Biochemist: The target is a PKD domain-containing protein from Micromonosporaceae: MIPLGAGTLLEYRVTEAMWACTGVVRVAGFSFCLTDPDPPPRWHWQANDGGNGLVGATEGAVLVRTGCDGGWVNLSVELHAERPAPATVGWDEAVEISFRTAVGQSHVRSRRDGGTDFPRISFRGPGSYRIRVHARGRHHPAGGAVPDRPEDYLLQVWVAPPGHTEVLR

The starting minibinder is: RRPGEARMTNNQTRPDGSEVRVVADSDDAGRWRVVSITTITSPDDVDERTDEDLPRDLTLDQLEAFMAELA

Structure prediction before any mutation:
């Protein structure tokens, strides 16, 4: 067996998501987001993170806070039929929130560029979802030394009744 | 142009209990190509197709439709 890299075979055999997508998302204003097509004005002020510092939501919109104010971050999205086991090993932070969408057309977006290549987050249509946001590398040294390694994010999404925000890490 | 490529994986279980995994990559224009289709009947019975006849130049909607037809 020729080793292909530590995670290649494991990733192939381990994922339980119905859909998984890995790519990049453009950051603007220390954030990227998930929104329905026409969020209300000033939605980002209403998607308050409630003090967890990573993620907040309002009807039809989620705001994920990043450590960089622009550029690109790595993002993986997993859409699950049922609540997945937490993927907290190797992540610096993880927060689970509820997200409600009456329109049911929620997609990952840059606040400046609009749509992305990621699948529709509200994969079961209108309703209530849980989103578990994991982050790694958000805490950059100040002073202009930007690491070669960008910030990494994982979003796990499944249908669930609304619940309390839960800080897992 | 975007840095990096996106990769999408879809996993479905057929009525006979076998699983189908589809992997697709996007290009810098947001067009998708199917890279592999893997059918897993048992831990020892895995068939992976990677040939040049797999769909390419798909929109995201077309990719999702293709994956749904494999279930």
């Amino acid at each position: 067996m020729i080793p292909l890299g530590a995670g290649t075979l494991l990733e192939y055999r381990v994922t339980e998501a119905m859909w998984a997508c890995t790519g990049v998302v453009r950051v603007a204003g220390f954030s990227f987001c998930l929104t329905d097509p026409d969020p209300p004005p000033r939605w980002h002020w209403q998607a308050n993170d409630g003090g967890n510092g990573l993620v907040g939501a309002t009807e039809g919109a989620v705001l994920v806070r990043t450590g960089c104010d622009g550029g690109w971050v790595n993002l993986s999205v997993e859409l699950h039929a049922e609540r997945p086991a937490p993927a907290t090993v190797g992540w610096d932070e993880a927060v689970e929130i509820s997200f409600r969408t009456a329109v049911g057309q929620s997609h990952v977006r840059s606040r400046r560029d609009g749509g992305t290549d990621f699948p529709r987050i509200s994969f079961r249509g209108p309703g209530s979802y849980r989103i578990r946001v994991h982050a790694r590398g958000r805490h950059h040294p100040a002073g202009g030394a930007v690491p070669d390694r960008p910030e990494d994010y994982l979003l796990q999404v499944w249908v669930a009744p609304p619940g309390h925000t839960e800080v897992l890490r | 142009r975007r840095p990096g490529e996106a990769r999408m994986t879809n996993n479905q279980t057929r009525p006979d209990g076998s699983e189908v995994r589809v992997v697709a990559d996007s290009d810098d224009a947001g067009r998708w190509r199917v890279v592999s289709i893997t059918t897993i009947t048992s831990p020892d019975d895995v068939d992976e197709r990677t040939d040049e006849d797999l769909p390419r130049d798909l929109t995201l909607d077309q990719l999702e439709a293709f994956m749904a037809e494999l279930a």

Structural biologist: All structures and binding outcomes here are computed predictions, not measurements.

Biochemist: With the starting binder as the reference, what does N10I/N11S/D61E do?

Structural biologist: Binder Asn10 and Asn11 hydrogen-bond to the target's Ala17–Met18 backbone, Asn10 also lies against its Trp19, and Asp61 has no steady contact. Predicted binding is essentially unchanged. Two hydrogen bonds go, as does packing on target Tyr12, but the surviving Trp19 contact and backbone pairing may suffice.

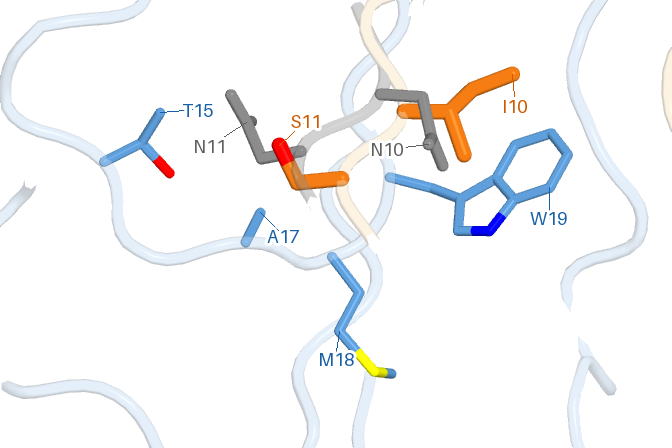
N10I/N11S beside target Ala17, Met18 and Trp19, with old side chains gray, new ones orange and target residues blue. Here and below, any dashes link polar atoms that lie close in one sampled model; a bond that most other predictions lack is treated as absent in the text.

Biochemist: What about R2T/E64Y?

Structural biologist: Binder Arg2 rests on target Trp72 and forms a salt bridge with Asp117; binder Glu64 leans on target Trp19. The modelled interaction holds about level. In a shifted pose, the threonine loses the salt bridge and the tyrosine keeps the Trp19 contact, so that bridge seems dispensable here.

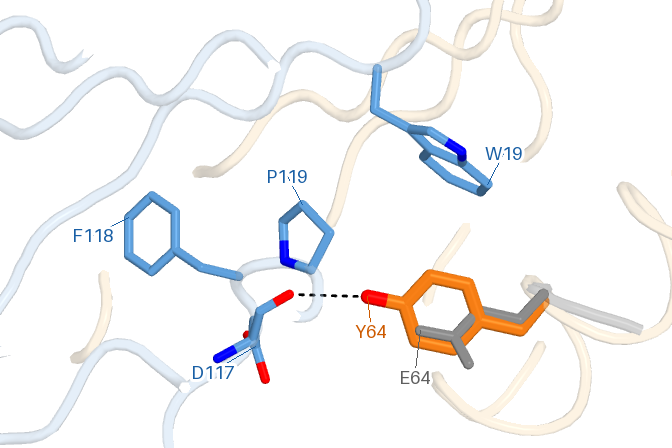
E64Y near target Trp19 and Pro119, with the old binder overlaid on the new pose.

Biochemist: And R2M/R21E/G30L?

Structural biologist: Besides Arg2, this replaces binder Arg21, which contacts target Tyr12, and Gly30, which grazes target Asp117. The variant is a poorer predicted binder. It has no reliable pose, so contacts cannot identify a culprit.

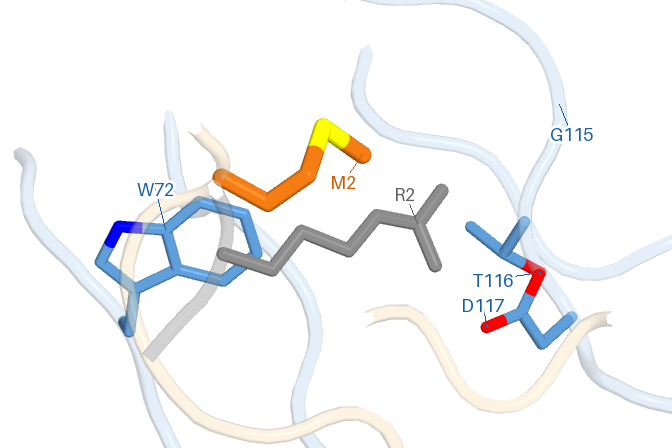
R2M overlaid on the earlier pose, near target Trp72 and Asp117.

Biochemist: How does T13K/R21K fare?

Structural biologist: Binder Thr13 makes no lasting contact, while Arg21 packs against target Tyr12 and bonds to its backbone. Predicted binding improves, making this the reference. The pose moves and neither lysine steadily touches the target, leaving the gain unexplained.

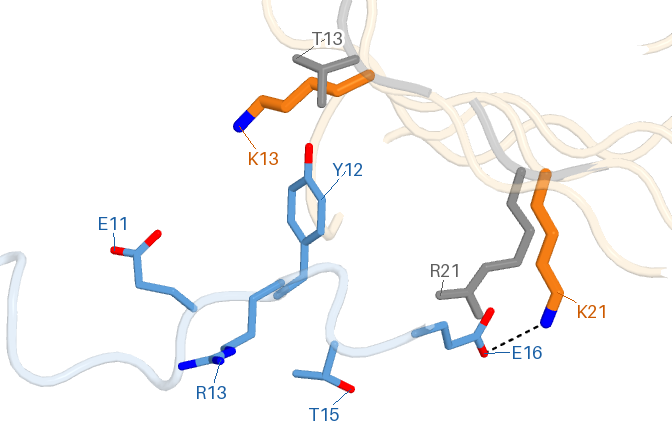
T13K/R21K near target Glu11, Tyr12 and Glu16.

Biochemist: What happens with P3Q/M8F/K21Y?

Structural biologist: Binder Pro3 sits on target Trp72, Met8 nestles among target Trp19, Cys21 and Pro119, and Lys21 is free. Predicted binding is sharply reduced, with no trustworthy pose. A rigid ring may not fit where flexible methionine does, though the other swaps could contribute.

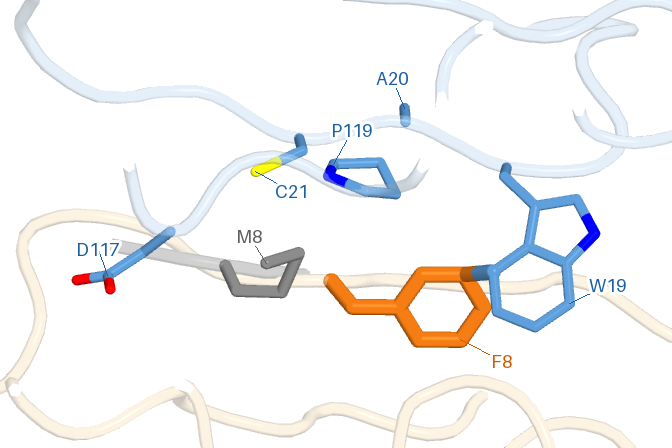
M8F among target Trp19, Cys21 and Pro119.

Biochemist: And T9I/D28A?

Structural biologist: Binder Thr9 pairs with target Ala20, backbone to backbone; Asp28 has no stable target partner. The modelled interaction gets weaker. The pose shifts but the pairing survives, so the cause is unclear.

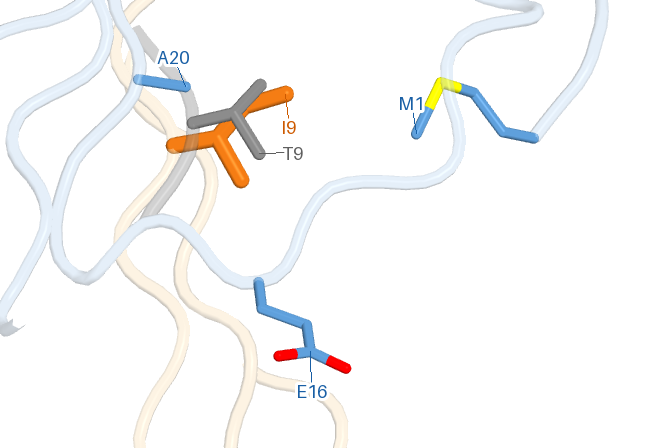
T9I near target Met1, Glu16 and Ala20.

Biochemist: What about A6T/T9I?

Structural biologist: Binder Ala6 brushes target Cys21 through Gly23 and Asp117, and Thr9 pairs as before. Predicted binding is reduced. With the pose shifted, the pairing persists and binder Thr6 and Ser26 engage target Asp117, so extra contacts alone do not ensure a gain.

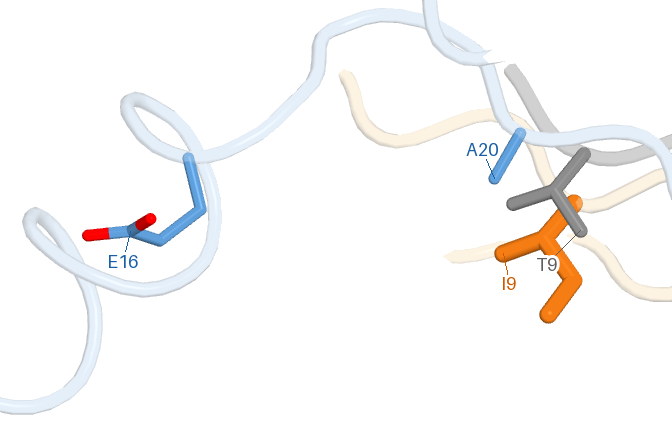
T9I beside target Glu16 and Ala20.

Biochemist: What does E5K/K21M do?

Structural biologist: Binder Glu5 skims target Thr22 through Val24, and Lys21 is unengaged. This is a poorer predicted binder. The pose changes, the new lysine skims only Thr22, and the methionine reaches target Tyr12. Either the charge reversal or the repositioning might be responsible.

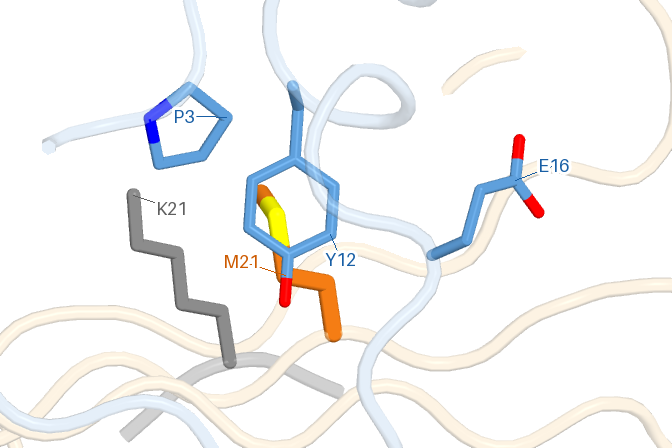
K21M near target Pro3, Tyr12 and Glu16.

Biochemist: And M8Y/T41A?

Structural biologist: Binder Met8 occupies the target's Trp19, Cys21 and Pro119 patch; Thr41 has no steady contact. The modelled interaction gets much weaker, and placement is uncertain. This echoes the phenylalanine variant, suggesting too little room for a ring, although neither swap is tested alone.

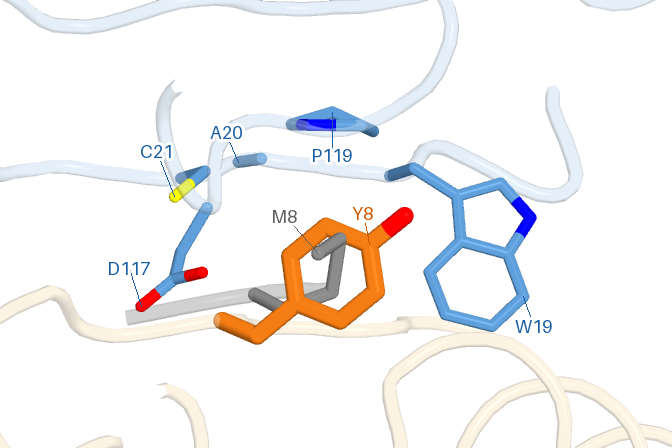
M8Y among target Trp19, Cys21 and Pro119.

Biochemist: How about T9I/S18T/I40L?

Structural biologist: Of these binder residues, only Thr9 holds the target, at Ala20. The variant is a better predicted binder and becomes the reference. The pairing remains as the pose shifts; binder Arg1 gains a backbone hydrogen bond to target Arg149, and binder Trp32 leaves target Asp117. Since T9I also appears in poorer variants, the benefit probably depends on its companions.

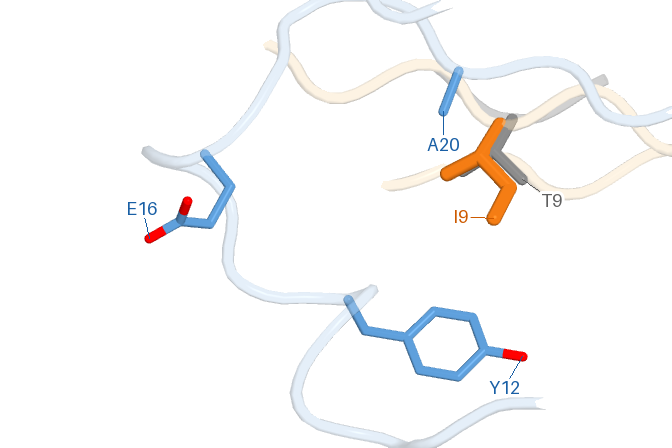
T9I near target Tyr12, Glu16 and Ala20.

Biochemist: What comes of N10K/E19D/E64H?

Structural biologist: Binder Asn10 and Glu64 both press on target Trp19, with the asparagine also bonding to the Met18 backbone; binder Glu19 is unengaged. Predicted binding falls steeply, leaving no dependable pose. Disturbed packing around Trp19 is a plausible cause.

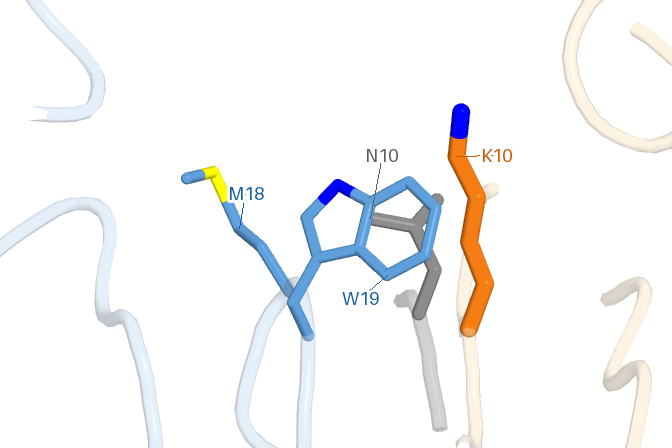
N10K beside target Met18 and Trp19.

Biochemist: And P3R/E64D?

Structural biologist: Binder Pro3 and Glu64 lie against target Trp72 and Trp19, respectively. This is a far poorer predicted binder, and its position is unresolved. Proline's ring suits a flat aromatic face, and aspartate may be too short to reach Trp19, so either swap could matter.

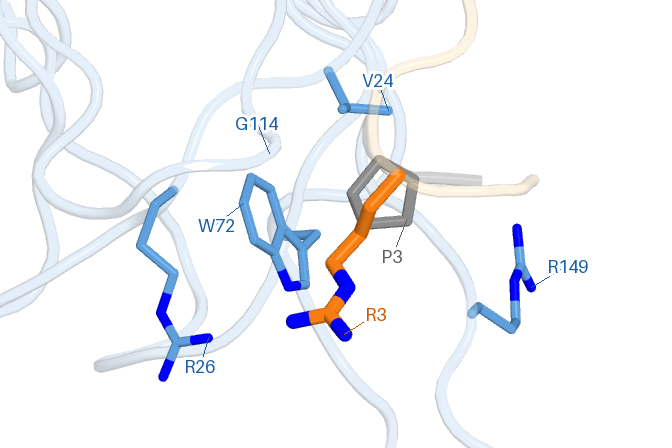
P3R near target Val24, Trp72 and Arg149.

Biochemist: What about G4S/R7E/E19D?

Structural biologist: Binder Gly4 grazes target Arg111 and Asp117, Arg7 pairs with the target's Thr22 backbone, and Glu19 is free. The modelled interaction weakens greatly. The pairing holds, but the pose shifts, the serine makes no steady contact, and the bond to target Arg149 disappears. Lost glycine flexibility or the reversed charge might displace the binder's opening loop.

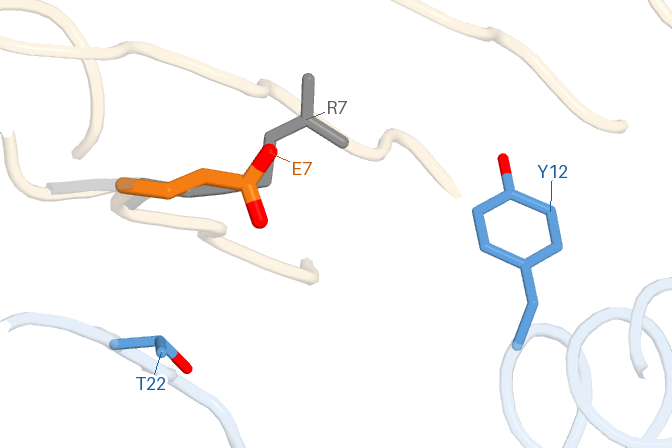
R7E near target Tyr12 and Thr22.

Biochemist: How does L63V/F66Y fare?

Structural biologist: Both sit in the binder's helix without steady target contacts. Predicted binding is improved, and this becomes the reference. Neither new residue engages the target, but binder Arg1 now lies on target Thr22 and Gly23, while Met8 loses target Cys21. The effect may be indirect, through the binder's own packing.

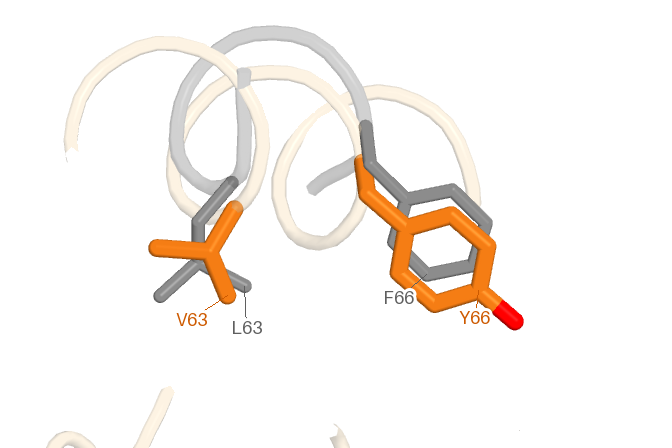
L63V/F66Y, with no target residue close enough to draw.

Biochemist: And K13T/D28A/E69G?

Structural biologist: None of these binder residues steadily touches the target. Predicted binding is greatly reduced. Their replacements stay unengaged; elsewhere the binder gains contacts with target Gly114, Thr116 and Asp117, while its Pro3 leaves target Val24. Those changes offer no clear explanation.

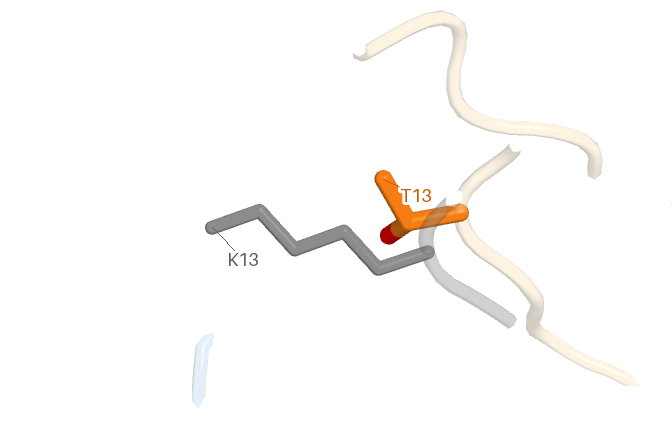
K13T, with no target residue near enough to show.

Biochemist: What does L40I/E69G do?

Structural biologist: Neither binder residue has a lasting target contact. Predicted binding stays about the same, so the reference stands. No contacts appear. Glycine seems tolerated here, which points toward K13T or D28A in the previous variant.

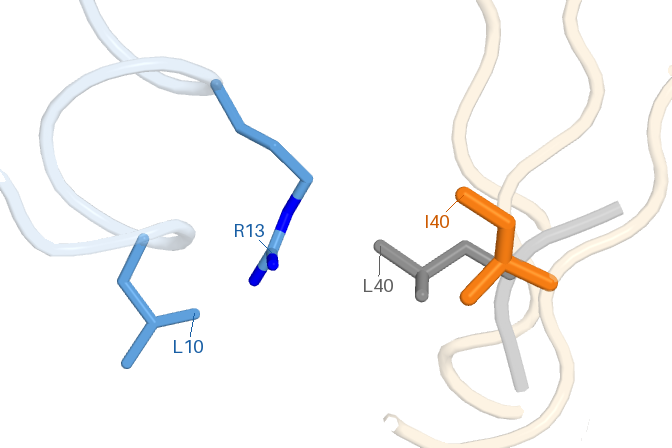
L40I near target Leu10 and Arg13.

Biochemist: And R2K/R7K?

Structural biologist: Binder Arg2 now only brushes target Val24 and Arg149, while Arg7 pairs with target Thr22. The modelled interaction gets weaker. The lysines retain the pairing and the light Val24 contact, and binder Leu60 meets target Asp117. Charge is preserved, so arginine's shape may matter, though the contacts do not show how.

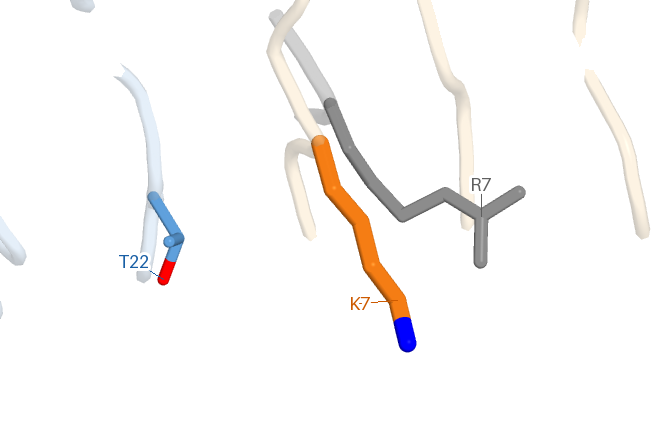
R7K beside target Thr22.

Biochemist: Which design is best overall?

Structural biologist: The one carrying T9I/T13K/S18T/R21K/I40L/L63V/F66Y, a far better predicted binder than the start, with a confidently modelled interface: RRPGEARMINNQKRPDGTEVKVVADSDDAGRWRVVSITTLTSPDDVDERTDEDLPRDLTLDQVEAYMAELA

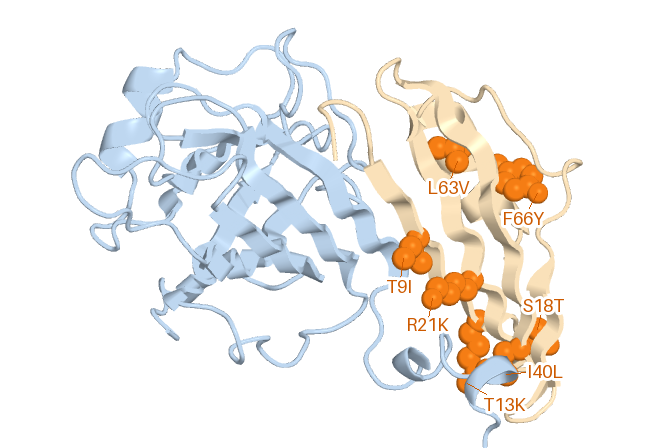
The final complex, with the target pale blue, the binder pale orange and the changed side chains as orange spheres.

Biochemist: So what does this target want from a binder?

Structural biologist: The predictions favor a binder strand whose Arg7, Ile9 and Asn11 pair with the backbone of target Thr22, Ala20 and Met18. Around target Trp19, they favor the binder's flexible, hydrophobic Met8 and Met67, hydrogen-bonding Asn10, and a side chain with reach at 64, where glutamate also bonds to the target's Arg120 backbone. In the binder's loop, long Arg1 lies along target Thr22 and Gly23, and compact Pro3 covers target Val24 and Trp72; in its helix, Leu60 meets target Thr116.

They also favor keeping binder Lys13, Lys21, Val63 and Tyr66, despite their lack of direct contacts. Because swaps come in groups, the cautions are tentative: avoid aromatic rings at binder position 8, replacing Pro3 or Asp28, shortening Glu64, and putting lysine at 10 or a negative charge at 7.